# Designing a minibinder against Woronin body major protein

The target is Woronin body major protein from Sordariomycetes, which forms the core of an organelle that plugs septal pores in wounded fungal hyphae.

Target sequence: MGYYDDDAHGHVEADAAPRATTGTGTGSASQTVTIPCHHIRLGDILILQGRPCQVIRISTSAATGQHRYLGVDLFTKQLHEESSFVSNPAPSVVVQTMLGPVFKQYRVLDMQDGSIVAMTETGDVKQNLPVIDQSSLWNRLQKAFESGRGSVRVLVVSDHGREMAVDMKVVHGSRL

Starting binder, 79 residues: SSVFSKFSEEELKELKEEADKIFSNIIERFREEDGDGEFTRRDFIEGFAEEYDSDDDYYDAAMFHLFQDLFYKLWDFEN

The predicted pose of the binder on its target:
């Protein structure tokens, strides 16, 4: 039993090489960003157990100081939970991070029947882009789009080729 | 199964009514304390964490979802 997992190896830990791909063996690679834990707040979107999730609870171990995040999968609505990644770049320095998704931003061209038509930065047009059914995002998008002011953009995440708008922003002025 | 499939329509209605009540209390307290101050998403989320505590992860997920929807509907309307 010693320093190996349950004969699956690595119960001691540490298996640095395959760790970068552990939990992402779904057959589709997604780009991620590293986020310092002190920047993370409830409602932020993280990658938890390889899934894009909205954080609903943050806890910290009194014994280790390690943070733990509980979130709801944006696509499946299942719960996922993951502890922070801890590193010590210097003897008295502890850094804790989590992974987050890289959002794509698309410009909204039209809105119809619960989905949107949007343009990528390269000029490609996406038809029937779904909008997440939370945070009243559809209503917020509709109000902003119908106002005719500025450029309305959506933040998009993907899951095995499925794309979904999960947030929005409005860009004004010369930044259109 | 999904977090929200654990609840019936009636249970979700009761959760929504509870969320509305807690949201109203948070807003009332904020206005009494800060008057003309701007109420932000961070103020709301932190107020939720102070007002709501449960031992059921599925219940907490449903309540957070309802709070977030409520915040964005009403906050955008008021601002």
């Amino acid at each position: 039993m010693g320093y190996y997992d349950d004969d699956a190896h690595g119960h001691v830990e540490a298996d640095a090489a395959p760790r970068a791909t552990t939990g992402t063996g779904t057959g589709s690679a997604s780009q991620t960003v590293t986020i310092p834990c002190h920047h993370i707040r409830l409602g932020d979107i993280l990658i938890l157990q390889g899934r894009p999730c909205q954080v609903i609870r943050i806890s910290t171990s009194a014994a280790t100081g390690q943070h733990r995040y509980l979130g709801v999968d944006l696509f499946t609505k299942q719960l996922h939970e993951e502890s922070s990644f801890v590193s010590n770049p210097a003897p008295s320095v502890v850094v804790q991070t989590m992974l987050g998704p890289v959002f794509k931003q698309y410009r909204v061209l039209d809105m119809q029947d619960g989905s949107i038509v949007a343009m990528t930065e390269t000029g490609d047009v996406k038809q029937n882009l779904p909008v997440i059914d939370q945070s009243s995002l559809w209503n917020r998008l509709q109000k902003a789009f119908e106002s005719g002011r500025g450029s309305v953009r959506v933040l998009v995440v993907s899951d095995h080729g499925r794309e979904m708008a999960v947030d929005m922003k409005v860009v004004h002025g010369s930044r259109l | 199964s999904s977090v929200f499939s654990k609840f019936s329509e009636e249970e979700l209605k009761e959760l929504k009514e509870e969320a509305d009540k807690i949201f109203s209390n948070i807003i009332e307290r904020f206005r009494e304390e800060d008057g003309d101050g701007e109420f932000t998403r961070r103020d709301f989320i932190e107020g939720f964490a102070e007002e709501y505590d449960s031992d059921d992860d599925y219940y907490d997920a449903a309540m957070f979802h309802l709070f977030q929807d409520l915040f964005y509907k009403l906050w955008d309307f008021e601002n």

The target's site centres on strands carrying nonpolar Ile56, Leu70, Val72 and Leu79 alongside polar Gln54 and Arg57. It also includes a loop with Arg41 and Leu42, a loop from Gln134 to Ser136, and Arg140 on a helix. The binder meets it mainly with helix 3, helped by helix 2 and the N-terminus.

All structures and changes in binding described here are computed, not measured. Each mutant is built on the best design so far, called the reference, and compared with it. Mutations always refer to the binder.

## F64L

Against the target, the F64L mutant is predicted to perform far worse than the reference. Phe64, on helix 3, rests against the target's Leu42, Gly43, Gln54 and Ile56. With leucine, the binder has no reliable modelled placement. Leucine is still hydrophobic, so the loss suggests that this patch needs the broad face of the phenyl ring.

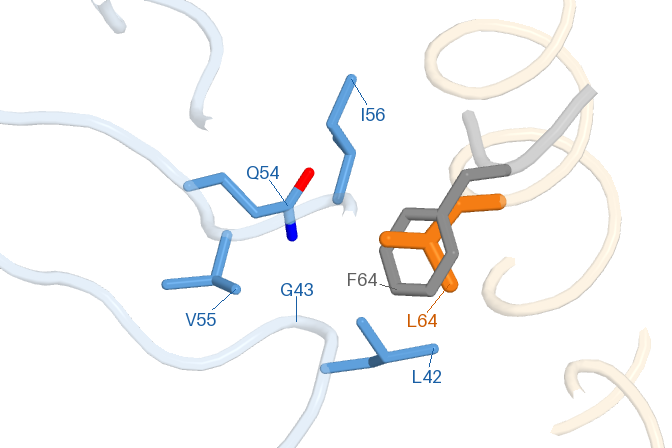
F64L near target Leu42, Gly43, Gln54 and Ile56, with the old side chain gray, the new one orange and target residues blue. In every panel, a dashed line is a polar contact in that particular model; the text counts only contacts that most of the models share.

## Y72K

Given Y72K, the binder is expected to bind much more weakly. Tyr72, further along helix 3, lies against the target's Ser135 and Arg140, while the lysine mutant finds no convincing pose. A plausible reason is that lysine gives up the ring's packing and brings a positive charge toward an arginine.

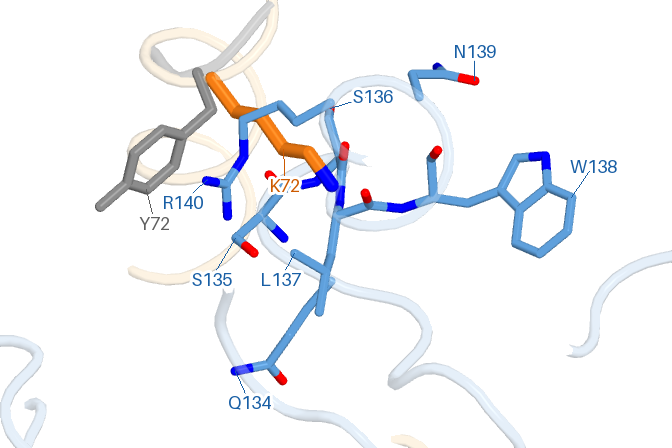
Y72K, laid onto the earlier design's pose, near target Ser135, Ser136 and Arg140.

## F4Y

F4Y is predicted to make the binder tighter than the reference. Position 4, in the N-terminal loop, keeps no lasting contact with the target as either residue. Elsewhere, the binder's His65 gains a hydrogen bond to target Gln54. Any benefit of the added hydroxyl therefore seems indirect. F4Y joins the reference.

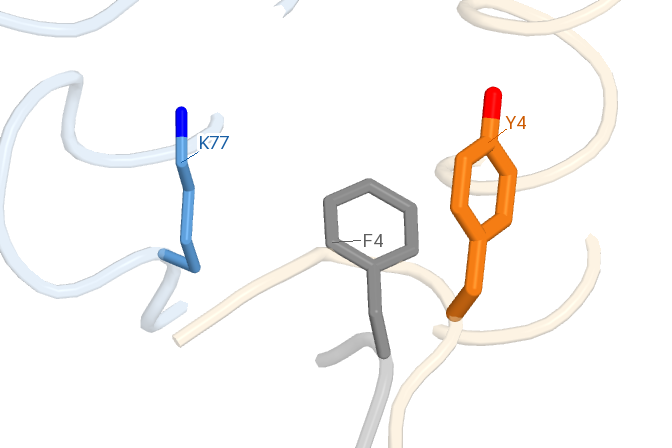
F4Y near target Lys77.

## R42Y

In silico, R42Y looks like a wash. The binder's Arg42, on helix 2, presses against target Arg41, putting like charges together. Tyrosine keeps the packing without the repulsion, but the bond from binder His65 to target Gln54 disappears. The effects may offset each other, and the reference is unchanged.

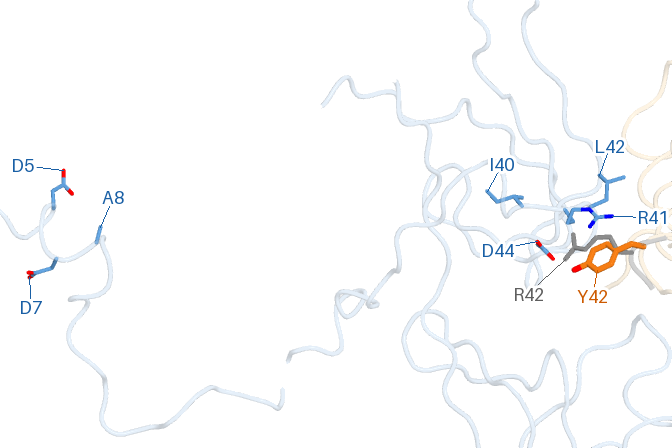
R42Y near target Arg41, Leu42 and Asp44.

## D57N

The D57N mutant performs worse than the reference in the prediction. Binder Asp57, on helix 3, forms a salt bridge with target Arg57 and touches Leu70 and Leu79. Asparagine keeps the packing but offers the arginine only a neutral hydrogen bond, and binder His65 loses its bond to target Gln134. The weaker pairing with the arginine probably contributes in this setting, so Asp57 stays.

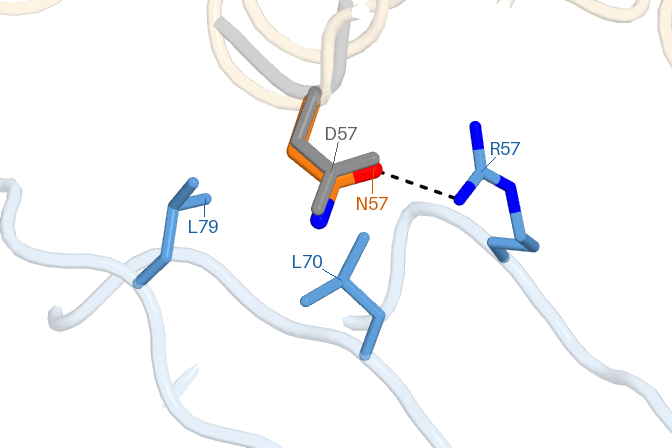
D57N near target Arg57, Leu70 and Leu79.

## I45L

With I45L, the binder is expected to hold the target better. Both side chains reach from helix 2 to target Leu42, so the contacts do not explain the gain. Leucine may fit more comfortably or favor the helix. The bond from binder His65 to target Gln54 is lost, which suggests that it is dispensable. I45L is carried forward.

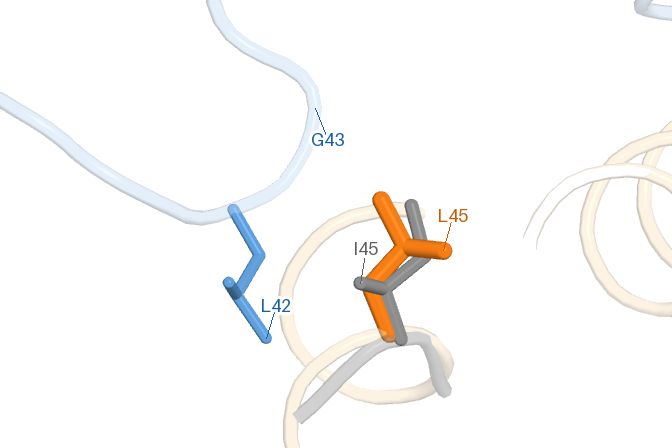
I45L near target Leu42 and Gly43.

## D69K

D69K is predicted to make for a far looser binder. Asp69, on helix 3, hydrogen-bonds to the backbone of target Ser135 and Ser136. Lysine only grazes target Asp133 and Ser136. The binder shifts, and its Val3, Phe64 and His65 lose packing on target Lys77, Gln54 and Val72, respectively. A short carboxylate suits backbone NH groups, and a long side chain that can only donate hydrogen bonds apparently cannot replace it.

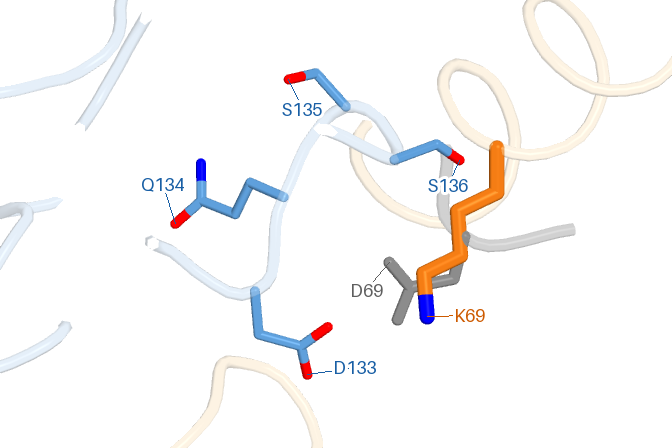
D69K near the target stretch from Asp133 to Ser136.

## F64H/F77I

Checked computationally, F64H/F77I looks like a large downgrade. Of the target patch covered by Phe64, histidine retains only Ile56. Position 77, in the binder's C-terminal loop, has no stable target contact before or after. The pose moves, and binder Asp69 loses its bond to target Ser135. The smaller, more polar ring is the natural suspect after F64L, although F77I could also matter. Neither is kept.

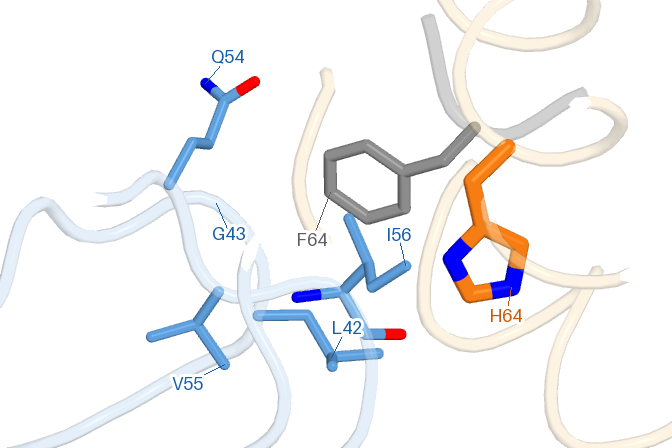
F64H near target Leu42, Gly43, Gln54 and Ile56.

## R42H/D69L

R42H/D69L is predicted to fare far worse than the reference. Here the binder's Arg42 has a salt bridge with target Asp44. Histidine loses it, but stays against target Arg41 and bonds to the Leu42 backbone. Leu69 touches target Ser135 without the aspartate's hydrogen bonds. The binder shifts, loosening contacts made by its His65 and Gln68. The result fits a need for Asp69, though the mutations are not separated.

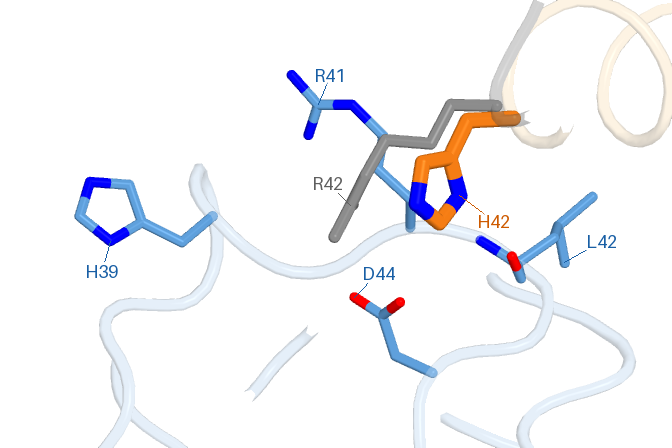
R42H near target Arg41, Leu42 and Asp44.

## L15M/R42Y

Given L15M/R42Y, the binder is predicted to bind better. Position 15, on helix 1, makes no sustained target contact with either side chain. Tyr42 again removes the repulsion with target Arg41, and now also packs against Asp44 and hydrogen-bonds to it, replacing the salt bridge. Binder His65 regains its bond to target Gln54. R42Y alone was neutral before I45L, so the gain could reflect the new background, Met15 or both. Both mutations enter the reference.

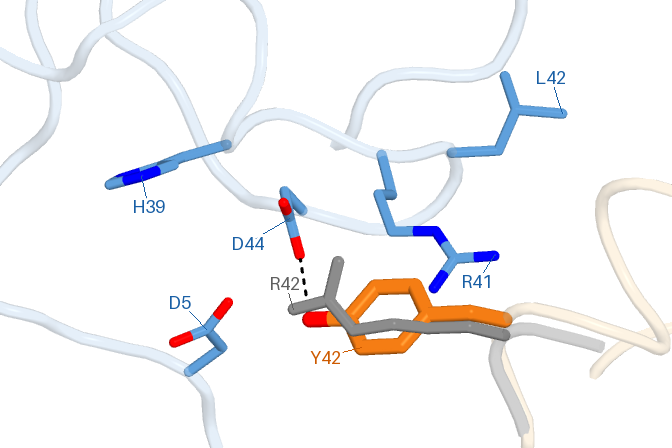
R42Y near target His39, Arg41, Leu42 and Asp44.

## Y42F

Y42F is expected to leave the binder looser than the reference. Phenylalanine still lies against target Arg41, but both the packing and the hydrogen bond with Asp44 go, as does the bond from binder His65 to target Gln134. Only a hydroxyl has been removed, which supports a real role for it in this background. Tyr42 stays.

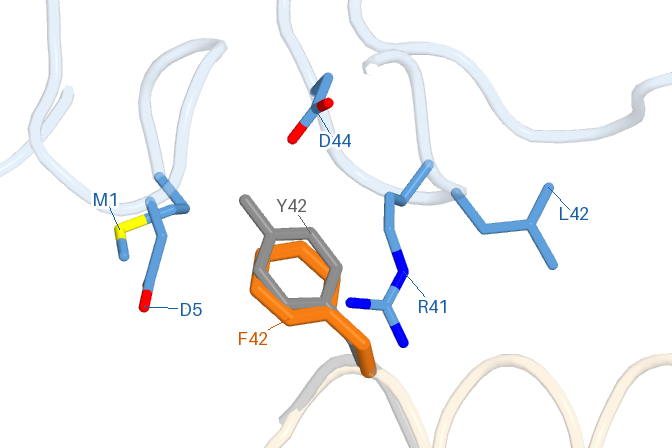
Y42F near target Arg41, Leu42 and Asp44.

## D43A/E46Y/D60F/F64H

In the model, D43A/E46Y/D60F/F64H is a steep downgrade. Binder Asp43 and Glu46, on helix 2, both give up salt bridges with target Arg41. Ala43 makes no lasting contact, while Tyr46 lies against target Arg41 and Leu42 and bonds to the latter's backbone. On helix 3, Phe60 trades a salt bridge with target Arg57 for packing on Ile56 and Arg57, and His64 loses touch with Leu42.

The pose shifts, and although binder Ser54 gains a backbone bond to target Arg57, Asp69 loses its bond to target Ser136. Lost charge pairs and the loss of Phe64 are both plausible causes. The reference stands.

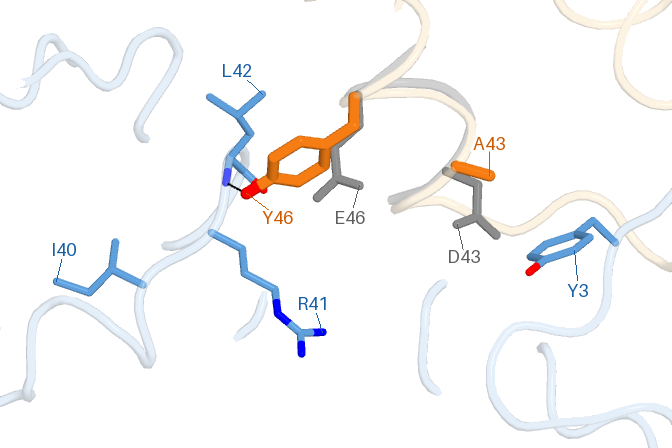
E46Y and D43A near target Arg41 and Leu42, with the old binder laid onto the new pose.

## E46D/D57E/D60Y/H65L

The E46D/D57E/D60Y/H65L mutant is predicted to outperform the reference. Asp46 preserves the salt bridge with target Arg41. Glu57 still touches target Leu70, but loses the bridge to Arg57 and approaches the like-charged Glu81. Tyr60 also gives up a bridge to target Arg57, instead packing against it and Ile56 and bonding to the Ile56 backbone. Leu65, on helix 3, drops histidine's bonds to target Gln54 and Gln134 and remains against Val72. Binder Val3 now lies on target Val72 and Leu79 and pairs backbone to backbone with Lys77.

Better coverage of the nonpolar strands may outweigh the lost polar contacts, but no single mutation can take the credit. All four are carried forward.

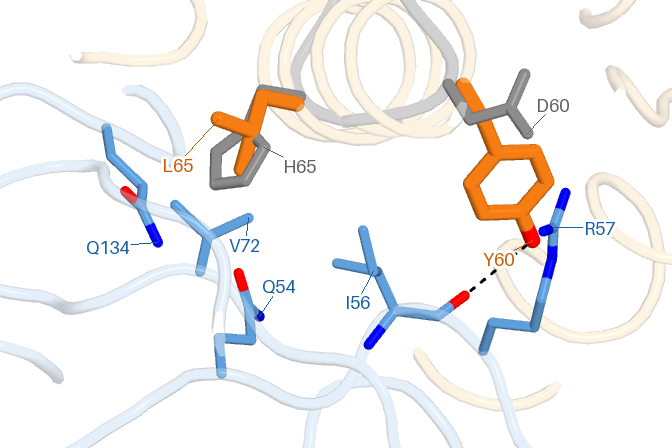
H65L and D60Y near target Gln54, Ile56, Arg57, Val72 and Gln134.

## D53R/A61S/Y72E/E78D

With D53R/A61S/Y72E/E78D, predicted binding is about the same. In the loop before helix 3, Arg53 loses aspartate's salt bridge with target Arg57. Ser61, like alanine, only brushes the target's nonpolar strands, and position 78 remains without a stable contact. Glu72 keeps the packing on target Ser135 and Arg140 and adds a salt bridge to Arg140, while binder Arg41 loses one with target Asp167. Gains and losses may cancel. The contrast with Y72K suggests that charge matters at position 72. The reference is retained.

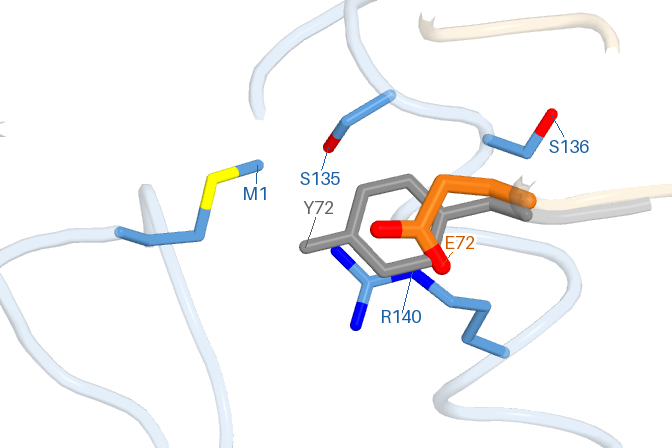
Y72E near target Ser135, Ser136 and Arg140.

## S1Q/S2N

S1Q/S2N is expected to make the binder neither tighter nor looser. At the N-terminus, position 1 skims target Lys77 and Gln78, and position 2 rests on Lys77, before and after. The longer polar side chains seem to add nothing, and are not kept.

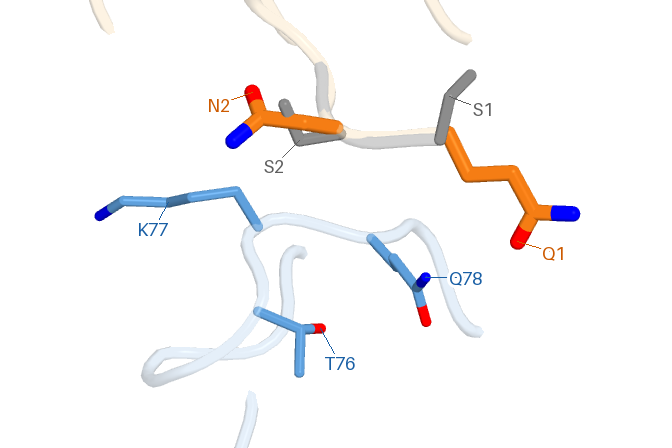
S2N and S1Q near target Thr76, Lys77 and Gln78.

## The final design and the target's preferences

The best design carries F4Y/L15M/R42Y/I45L/E46D/D57E/D60Y/H65L. It is predicted to bind far better than the start, with a confidently modelled interface.

Final sequence: SSVYSKFSEEELKEMKEEADKIFSNIIERFREEDGDGEFTRYDFLDGFAEEYDSDDEYYYAAMFLLFQDLFYKLWDFEN

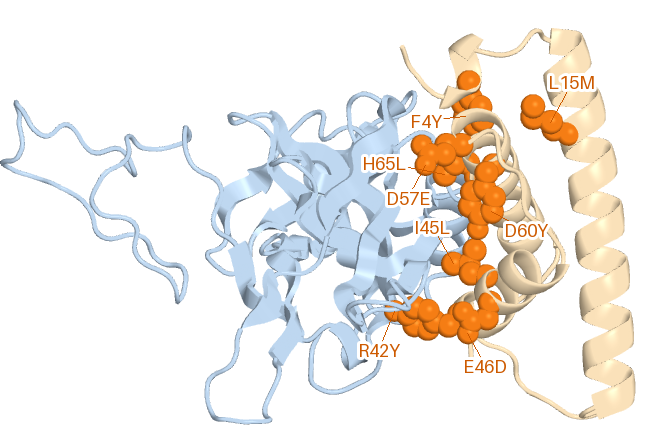
The final complex, with the target pale blue, the binder pale orange and side chains that differ from the start as orange spheres.

On binder helix 3, the predictions favor Phe64 against target Ile56 and Asp69 against the backbone of Ser135 and Ser136. Every mutant that replaces either is predicted to bind far worse. Beside target Arg140, position 72 suits tyrosine and may tolerate glutamate. Tyr60 and Leu65 on the target's strands are favored as part of a group that includes Asp46 and Glu57.

On helix 2, the predictions favor Leu45 against target Leu42, Tyr42 with its hydroxyl toward target Asp44, and an acid at position 46 facing target Arg41. Near the N-terminus, Val3 covers target Val72 and Leu79, and Tyr4 appears to help indirectly.

The predictions argue against leucine or histidine at binder position 64, lysine or leucine at 69, lysine at 72, and the simple swaps D57N and Y42F.